Side-chain preferences of a minibinder against bacterial thioredoxin

This site on bacterial thioredoxin asks a binder to cover exposed nonpolar side chains while satisfying the polar groups around them. A tryptophan and a methionine sit on loops, beside backbone groups that need hydrogen-bond partners and a stretch of acidic residues, serines and glutamines. Every structure and outcome here is computed, and none of the binders has been made or assayed.

The target sequence is: MAIQFTDENVNDYIASSRPTLIDCWATWCGPCVRMSPIIDEVAAEFGDKANIGKYNVDEESDLSQQFRIMSIPTILFFKDGKLVDRLAGSQSKATLVDKLNSML

The starting binder, 85 residues long, is: NERLLRRARRELAFHREAYAALLRRFRRDERENPDMSEETRFAYQQRGYRYRTLLKQLRKYLANPGRFSEDEVEQIFMLAEYLRQ

Structure prediction before any mutation:
């Protein structure tokens, strides 16, 4: 299941040993909404192997300020507490899966 | 630093007005072009997000300046400058 990331929980997931994928989105972002089923599929596929979820940039602010999210969708990839990649714009399931597999 | 706080207040006032102007333009364009493309609507919304981000950062900085590093303050002003174009 895709995680609901918030400013209160996201740092714990980022610090974990699992890869963490954070989909930065908002309700007004058509491309973000269209990508949501893809994020859900990736979350189901990876299960406990990765922390996969969504971060609403209108409801939260700390993560988006820290990583200077200037446009959405933006997807952040973390491993061992460090940002290892970020992708701007809509992404395919294959791209997300390949990135996550390289981080396992 | 008093100079940075004065600049932050000026940037807040300016961009608050600029954001209001963006919203007025968006509303006008929606009325005049009811078949506005998804791409045009998204462009307005994304620029609106950037204004809201800057205004939030400026308000946080003014409320608690000691919380912000020099790099963080510099990034706030870079966004402010970007939005002036």
């Amino acid at each position: 299941m895709a995680i609901q990331f918030t400013d209160e929980n996201v740092n714990d997931y980022i610090a974990s040993s699992r890869p963490t994928l954070i989909d930065c989105w908002a309700t007004w972002c058509g491309p973000c909404v269209r990508m949501s089923p893809i994020i859900d599929e990736v979350a189901a596929e990876f299960g406990d192997k990765a922390n996969i979820g969504k971060y609403n940039v209108d409801e939260e602010s700390d993560l988006s300020q820290q990583f200077r999210i200037m446009s959405i969708p933006t997807i952040l990839f973390f491993k061992d507490g460090k940002l290892v990649d970020r992708l701007a714009g809509s992404q395919s399931k294959a791209t997300l899966v390949d990135k996550l597999n390289s981080m396992l | 630093n008093e100079r940075l706080l004065r600049r932050a207040r000026r940037e807040l006032a300016f961009h608050r007005e600029a954001y209001a102007a963006l919203l007025r333009r968006f509303r006008r364009d929606e009325r005049e072009n009811p078949d506005m493309s998804e791409e045009t609507r998204f462009a307005y919304q994304q620029r609106g997000y950037r204004y809201r981000t800057l205004l939030k950062q400026l308000r946080k900085y003014l409320a608690n300046p000691g919380r912000f590093s020099e790099d963080e303050v510099e990034q706030i002003f870079m966004l402010a400058e970007y939005l002036r174009q």

The binder engages mainly through helix 2. Its Phe42, Gln45 and Tyr49 gather around target Trp28, while its Gln46, Tyr49 and Arg50 hydrogen-bond to the backbone of target Ile72, Ile69 and Met70, respectively. Helix 3 reaches target Arg68 and Met70. Each variant is made from and compared with the current lead, initially this starting design, and all replacements are in the binder.

The replacement p.Leu79Val, in helix 3, leaves predicted binding about the same. Leucine rests against target Met70, whereas the shorter valine only grazes it. Full contact here seems to matter little in this design, and the current lead stays.

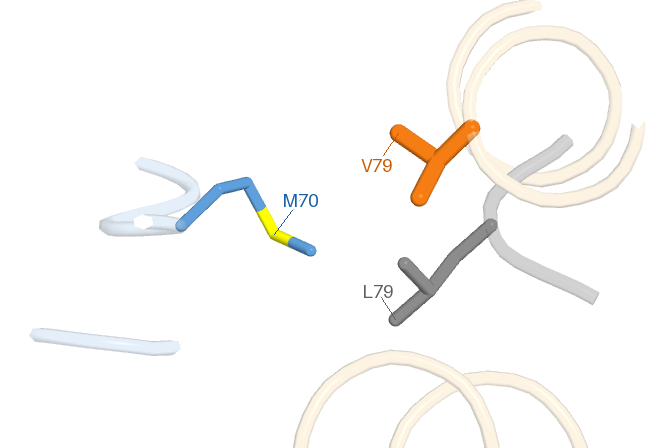
Close-up of p.Leu79Val beside target Met70, with the old side chain gray, the new one orange and target residues blue. Here and below, any dashes link polar atoms that lie close in one sampled model; the text follows the consensus of the predictions, so the two can differ.

In helix 2, p.Glu38Tyr is predicted to weaken binding. Glu38 forms a salt bridge with target Arg34, which a neutral tyrosine cannot reproduce. Losing that charge pair is a plausible cause, but the variant cannot be placed reliably on the target, so the tyrosine's contacts are unknown.

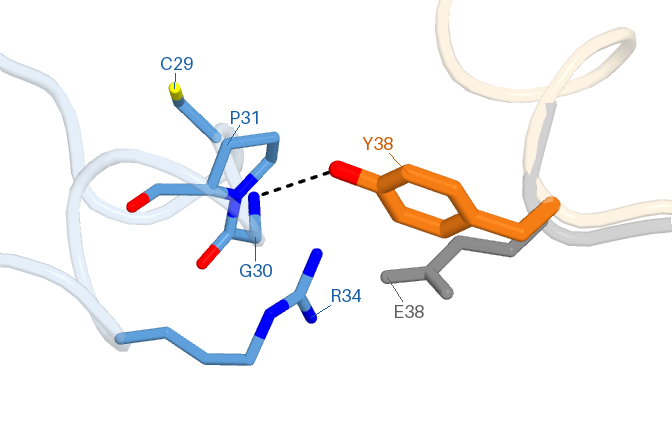
The p.Glu38Tyr site with target Cys29, Gly30, Pro31 and Arg34.

The variant p.Arg50Tyr + p.Lys56Ser is a far poorer predicted binder. Both positions are in helix 2, where Arg50 lies against target Met70 and hydrogen-bonds to its backbone, and Lys56 just brushes target Ser61. The new binding geometry is uncertain. Removing the arginine looks the likelier cause, though neither replacement is tested alone.

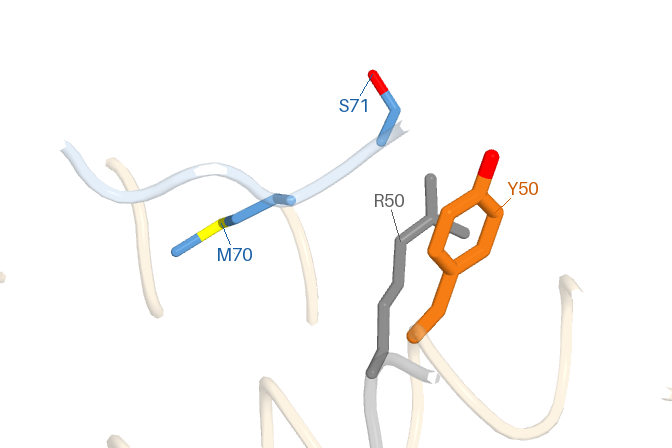
The p.Arg50Tyr replacement beside target Met70 and Ser71.

The combination p.Arg50Glu + p.Lys56Ser is expected to hurt. Again there is no dependable model of the complex, but a glutamate carboxylate cannot donate arginine's hydrogen bond to the target Met70 backbone. With Ser56 common to both variants, glutamate appears less costly than tyrosine at position 50. The serine's share of the loss remains unknown.

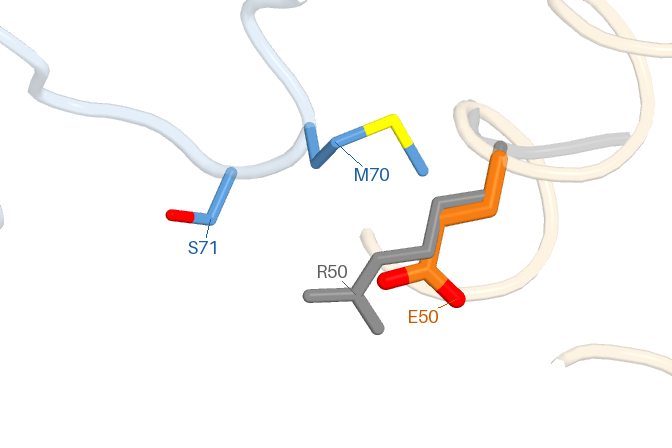
The p.Arg50Glu replacement beside target Met70 and Ser71.

With p.Thr53Leu, in helix 2, binding is predicted to strengthen greatly. Threonine makes no lasting contact with the target, while leucine reaches target Ser61, Ser64 and Gln65. Nearby, binder Lys56 gains a hydrogen bond to the target Asp58 backbone, and binder Gln57 both touches and hydrogen-bonds to target Ser61. Binder Phe42 loses contact with target Pro31, as does binder Gln75 with target Arg68. The longer nonpolar side chain probably fills a gap and helps seat its polar neighbors. This variant becomes the current lead.

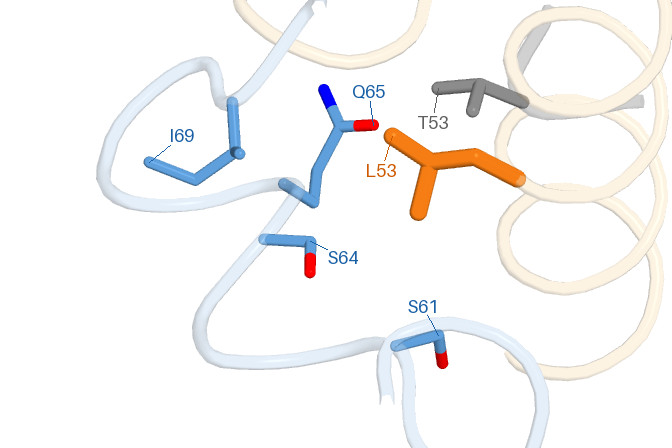
The p.Thr53Leu site with target Ser61, Ser64, Gln65 and Ile69.

The variant p.Lys56Arg is inferior by the score. Lys56 now hydrogen-bonds to the target Asp58 backbone and lies against target Ser61. Arginine keeps both interactions, adds a bond to the target Glu59 backbone and touches target Glu60. These contacts do not explain the decline, and lysine is retained.

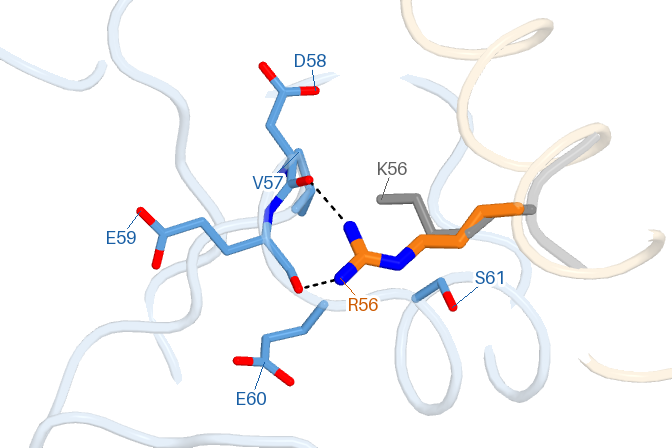
The p.Lys56Arg replacement along target Val57 through Ser61.

Farther along helix 2, p.Lys60Tyr gives a poorer predicted binder. Lysine forms salt bridges with target Asp7 and Asp62 and hydrogen-bonds to target Ser61, whereas tyrosine finds no consistent partner. Binder Leu53 and Gln57 also lose interactions with target Ser61, and binder Lys56 loses its backbone bond. Contacts gained elsewhere, with target Arg34 and Gln65, apparently do not make up for removing a positive charge from this acidic patch.

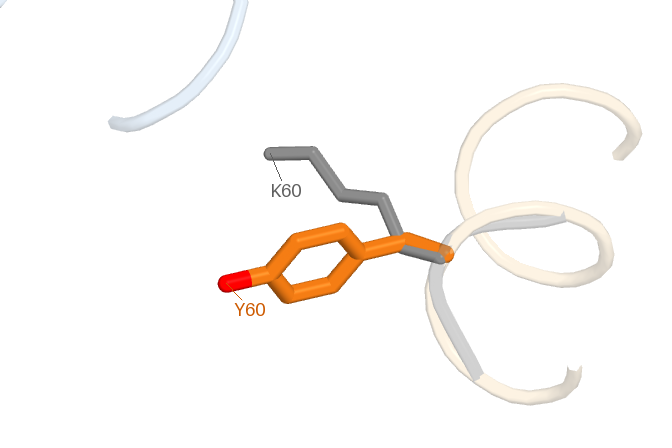
The p.Lys60Tyr site, with the old binder laid onto the new pose and no target residue close enough to draw.

The pair p.Phe42Trp + p.Tyr49Asp is predicted to weaken binding severely. In the current lead, Phe42 covers target Trp28 and Cys29, while Tyr49 meets target Trp28, Val57 and Met70 and bonds to the Ile69 backbone. The variant has no trustworthy placement. Tryptophan may crowd its site, and aspartate puts a charge where a ring covered nonpolar surface, but the effects cannot be separated.

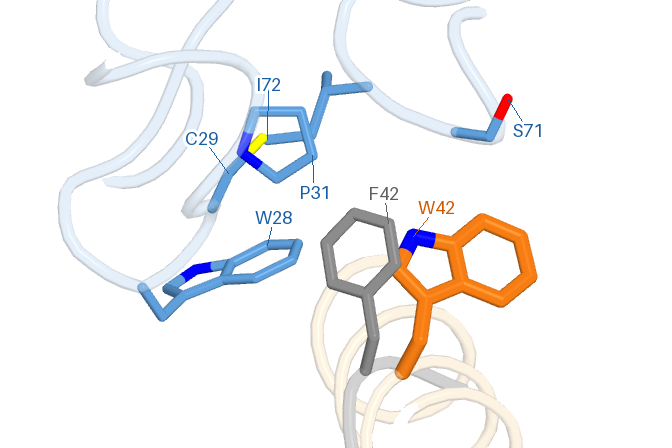
The p.Phe42Trp site with target Trp28, Cys29, Pro31, Ser71 and Ile72, the variant laid onto the earlier design's pose.

In helix 3, p.Met78His is about level by the score. Methionine and histidine each make only glancing contact with target Arg68, which suggests a peripheral position. The current lead keeps Met78.

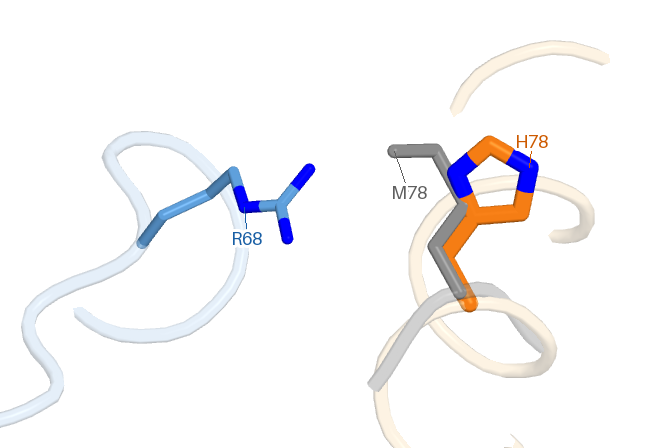
The p.Met78His replacement near target Arg68.

The variant p.Glu17Arg + p.Glu72Ser is expected to help. Neither position, in helices 1 and 3 respectively, holds a persistent target contact before or after. Elsewhere, binder Phe42 regains target Pro31, and binder Lys60 loses its salt bridge with target Asp7. The contacts offer no clear explanation, although a more positive binder may suit the acidic part of the site. Neither replacement can be credited alone, and both pass into the current lead.

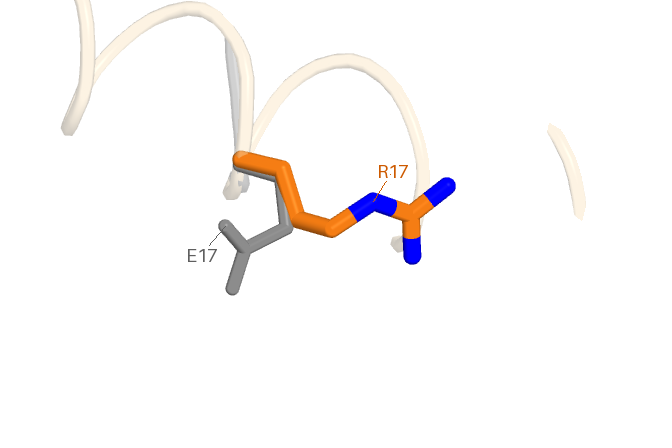
The p.Glu17Arg site, with no target residue close enough to draw.

The helix 3 replacement p.Gln75His is inferior by the score. Gln75 has a backbone hydrogen bond with target Gln65, and histidine instead leans on target Arg68. Binder Leu53 comes away from target Ser61 and Ser64, and binder Lys56 loses its bond to target Asp58. The new contact seems to come at the expense of helix 2's fit.

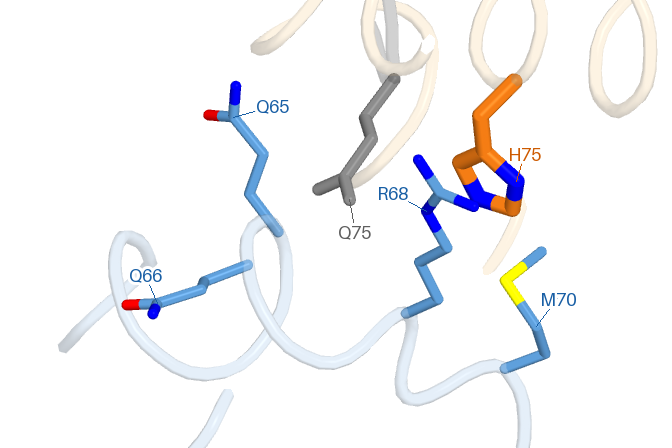
The p.Gln75His site with target Gln65, Gln66, Arg68 and Met70.

Together, p.Arg50Tyr + p.Leu53Asp make a much poorer predicted binder. They remove both the arginine that bonds to the target Met70 backbone and the leucine that fits against target Ser61, Ser64 and Gln65. The resulting complex is too uncertain to assign contacts. Burying aspartate near an acidic surface is probably costly, but either replacement could drive the loss.

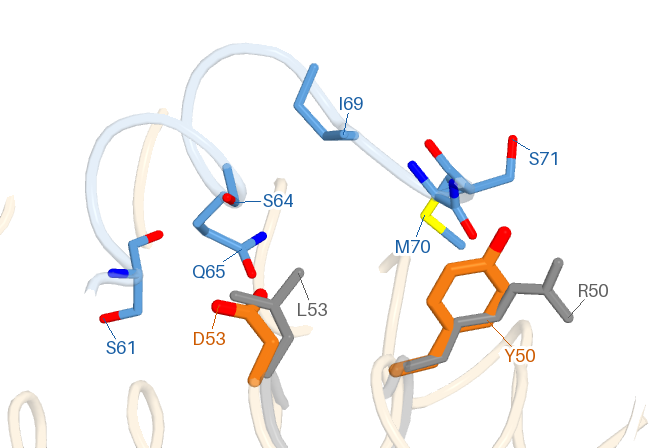
The p.Arg50Tyr + p.Leu53Asp variant laid onto the earlier design's pose, with target Ser61, Ser64, Gln65, Ile69, Met70 and Ser71.

The replacement p.Lys56Asn is expected to hurt badly. Lysine reaches the target Asp58 backbone and rests on Ser61, while asparagine only skims target Ser61 and Gln65. Binder Leu53 also loses target Ser61, and binder Gln57 loses hydrogen bonds to target Ser61 and Asp62. Reach and charge probably both matter, although the arginine variant shows that they are not sufficient.

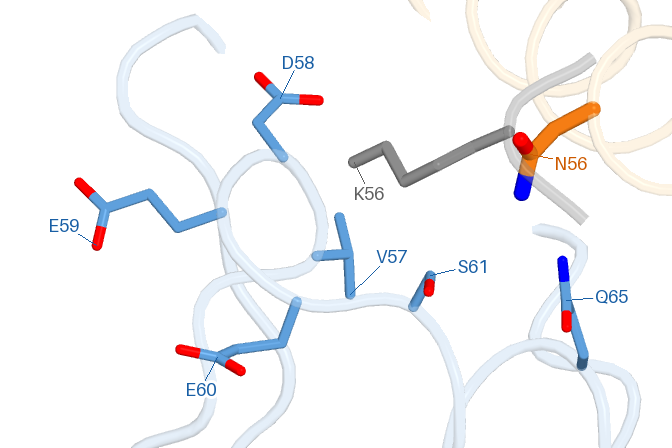
The p.Lys56Asn site with target Val57 through Ser61, and Gln65.

With p.Leu79Asp, predicted binding weakens. Leucine's contact with target Met70 gives way to a salt bridge with target Arg68, and binder Lys60 gains a hydrogen bond to target Gln65. However, binder Leu53 and Gln57 lose interactions with target Ser61, and binder Lys56 loses its bond to target Asp58. Since valine is tolerated in the starting design, the introduced charge is a likelier cause than reduced packing.

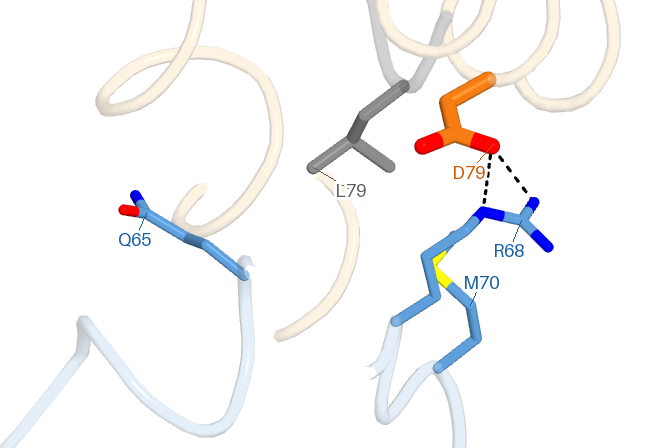
The p.Leu79Asp site with target Gln65, Arg68 and Met70.

The variant p.Phe42Tyr is far inferior by the score. Both rings sit against target Trp28, Cys29 and Pro31, and tyrosine adds a hydrogen bond to the target Ile72 backbone. The contacts alone do not account for the loss. One possibility is that accommodating the hydroxyl and stripping away its water costs more than the bond returns.

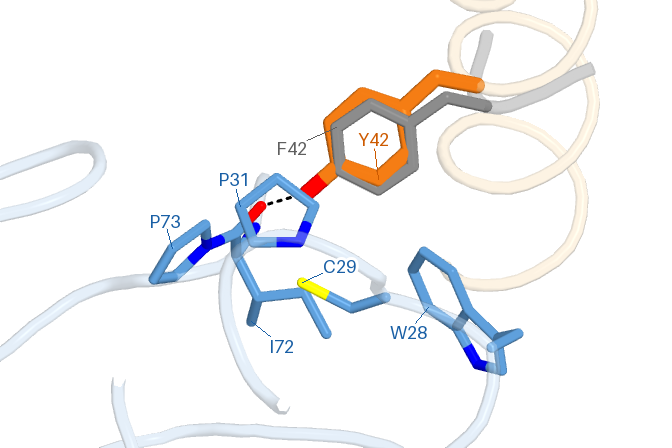
The p.Phe42Tyr site with target Trp28, Cys29, Pro31, Ile72 and Pro73.

The replacement p.Leu53Val is predicted to weaken binding sharply. Valine touches target Met70 in place of Ser61, Ser64 and Gln65. Hydrogen bonds from binder Lys56 to target Asp58, and from binder Gln57 to target Ser61 and Asp62, disappear, though polar contacts form with target Gln65 and Arg68. Valine is short and branched near the backbone, like the original threonine, so leucine's advantage seems to depend on reach and shape beyond simple hydrophobicity.

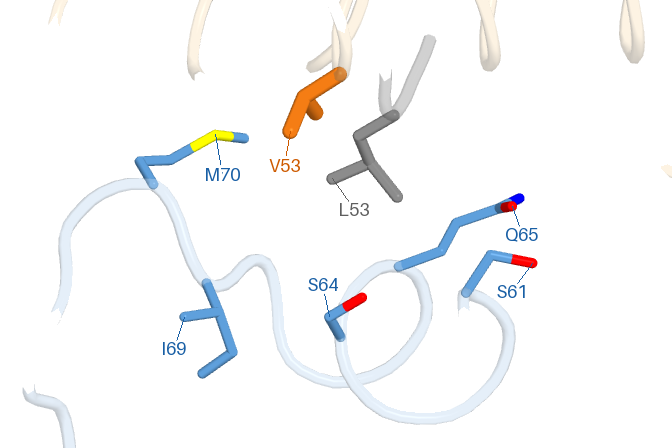
The p.Leu53Val site with target Ser61, Ser64, Gln65, Ile69 and Met70.

The variant p.Gln75Phe is a better predicted binder. In place of glutamine's backbone hydrogen bond with target Gln65, the ring lies across target Gln65, Arg68 and Met70. Binder Asp71 gains a salt bridge and a backbone hydrogen bond with target Arg68, and binder Lys60 bonds to target Ser61. Binder Ile76 and Leu79 lose touch with target Gln65 and Met70, respectively, so the ring may be taking over their roles, covering methionine and the carbon portions of the polar side chains. Phe75 joins the current lead.

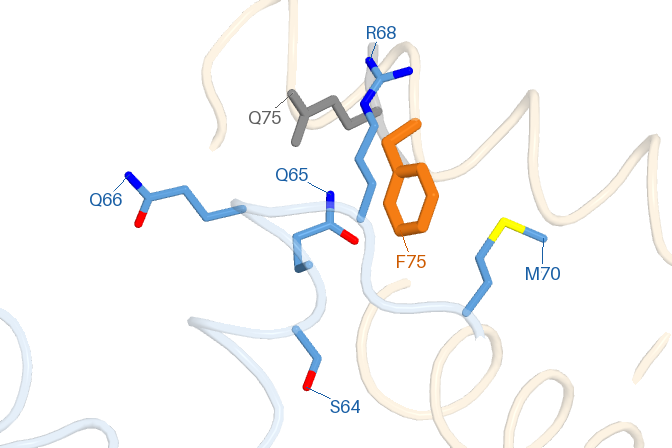
The p.Gln75Phe site with target Ser64, Gln65, Gln66, Arg68 and Met70.

In helix 2, p.Gln57Arg leaves predicted binding essentially unchanged. Arginine keeps glutamine's contacts with target Ser61 and Gln65, and its additions include a hydrogen bond to Gln65 and a salt bridge with target Asp62. Meanwhile, binder Lys60 loses its bonds to target Ser61 and Asp62. The two basic residues may be competing for the same partners, and Gln57 stays.

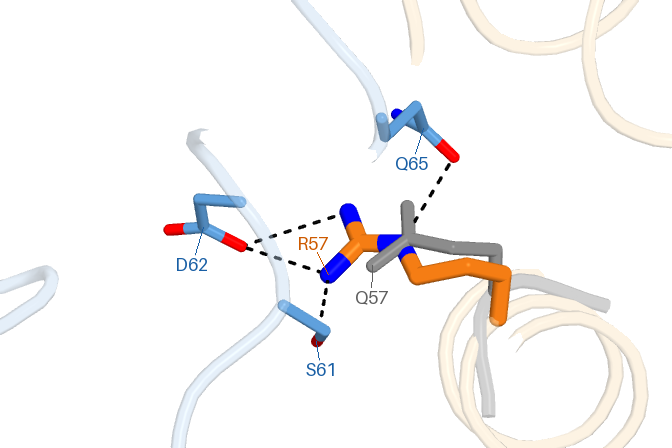
The p.Gln57Arg site with target Ser61, Asp62 and Gln65.

The replacement p.Phe75Trp is expected to hurt. Tryptophan retains target Arg68 and Met70 but gives up Gln65. Binder Leu79 regains target Met70, while binder Lys56, Gln57 and Ser72 lose hydrogen bonds with target Asp58, Ser61 and Gln65, respectively. The larger ring may shift the binder enough to disturb these bonds, and phenylalanine is kept.

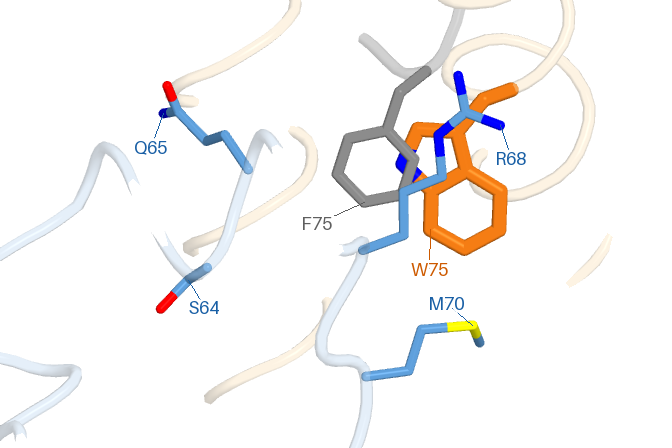
The p.Phe75Trp site with target Ser64, Gln65, Arg68 and Met70.

The best design overall carries p.Glu17Arg + p.Thr53Leu + p.Glu72Ser + p.Gln75Phe. It is a far better predicted binder than the starting design, and its interface is modelled with confidence.

Its sequence is: NERLLRRARRELAFHRRAYAALLRRFRRDERENPDMSEETRFAYQQRGYRYRLLLKQLRKYLANPGRFSEDSVEFIFMLAEYLRQ

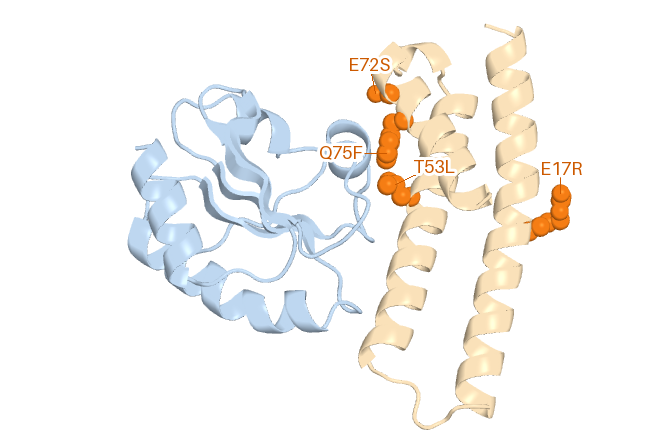
The whole final complex, with the target pale blue, the binder pale orange and side chains that differ from the start as orange spheres.

Against this target, the predictions favor closely fitted nonpolar side chains at three binder positions: phenylalanine at 42 against target Trp28, Cys29 and Pro31, leucine at 53 against target Ser61 and Ser64, and phenylalanine at 75 across target Gln65, Arg68 and Met70. Binder Gln46, Tyr49 and Arg50 supply hydrogen bonds to the target backbone from Ile69 to Ile72. They look worth preserving, although Gln46 is never varied and the other two change only alongside other replacements.

Around these, the predictions favor complementary charges, with binder Glu38 facing target Arg34 and binder Lys56 and Lys60 facing the region of target Asp58 and Asp62. Every variant seen to lose the bond between binder Lys56 and the target Asp58 backbone is a poorer predicted binder, even when the replacement lies in another helix. Binder Arg17 and Ser72 are favored as a pair, while positions 57, 78 and 79 allow some variation.

The predictions argue against short branched residues at binder position 53, tyrosine at 38, 42 or 60, arginine or asparagine at 56, histidine or tryptophan at 75, and aspartate at 79. Several of these add a hydrogen bond or salt bridge and are still expected to hurt. The favored side chains fill the available space while leaving the neighboring polar contacts of helix 2 in place.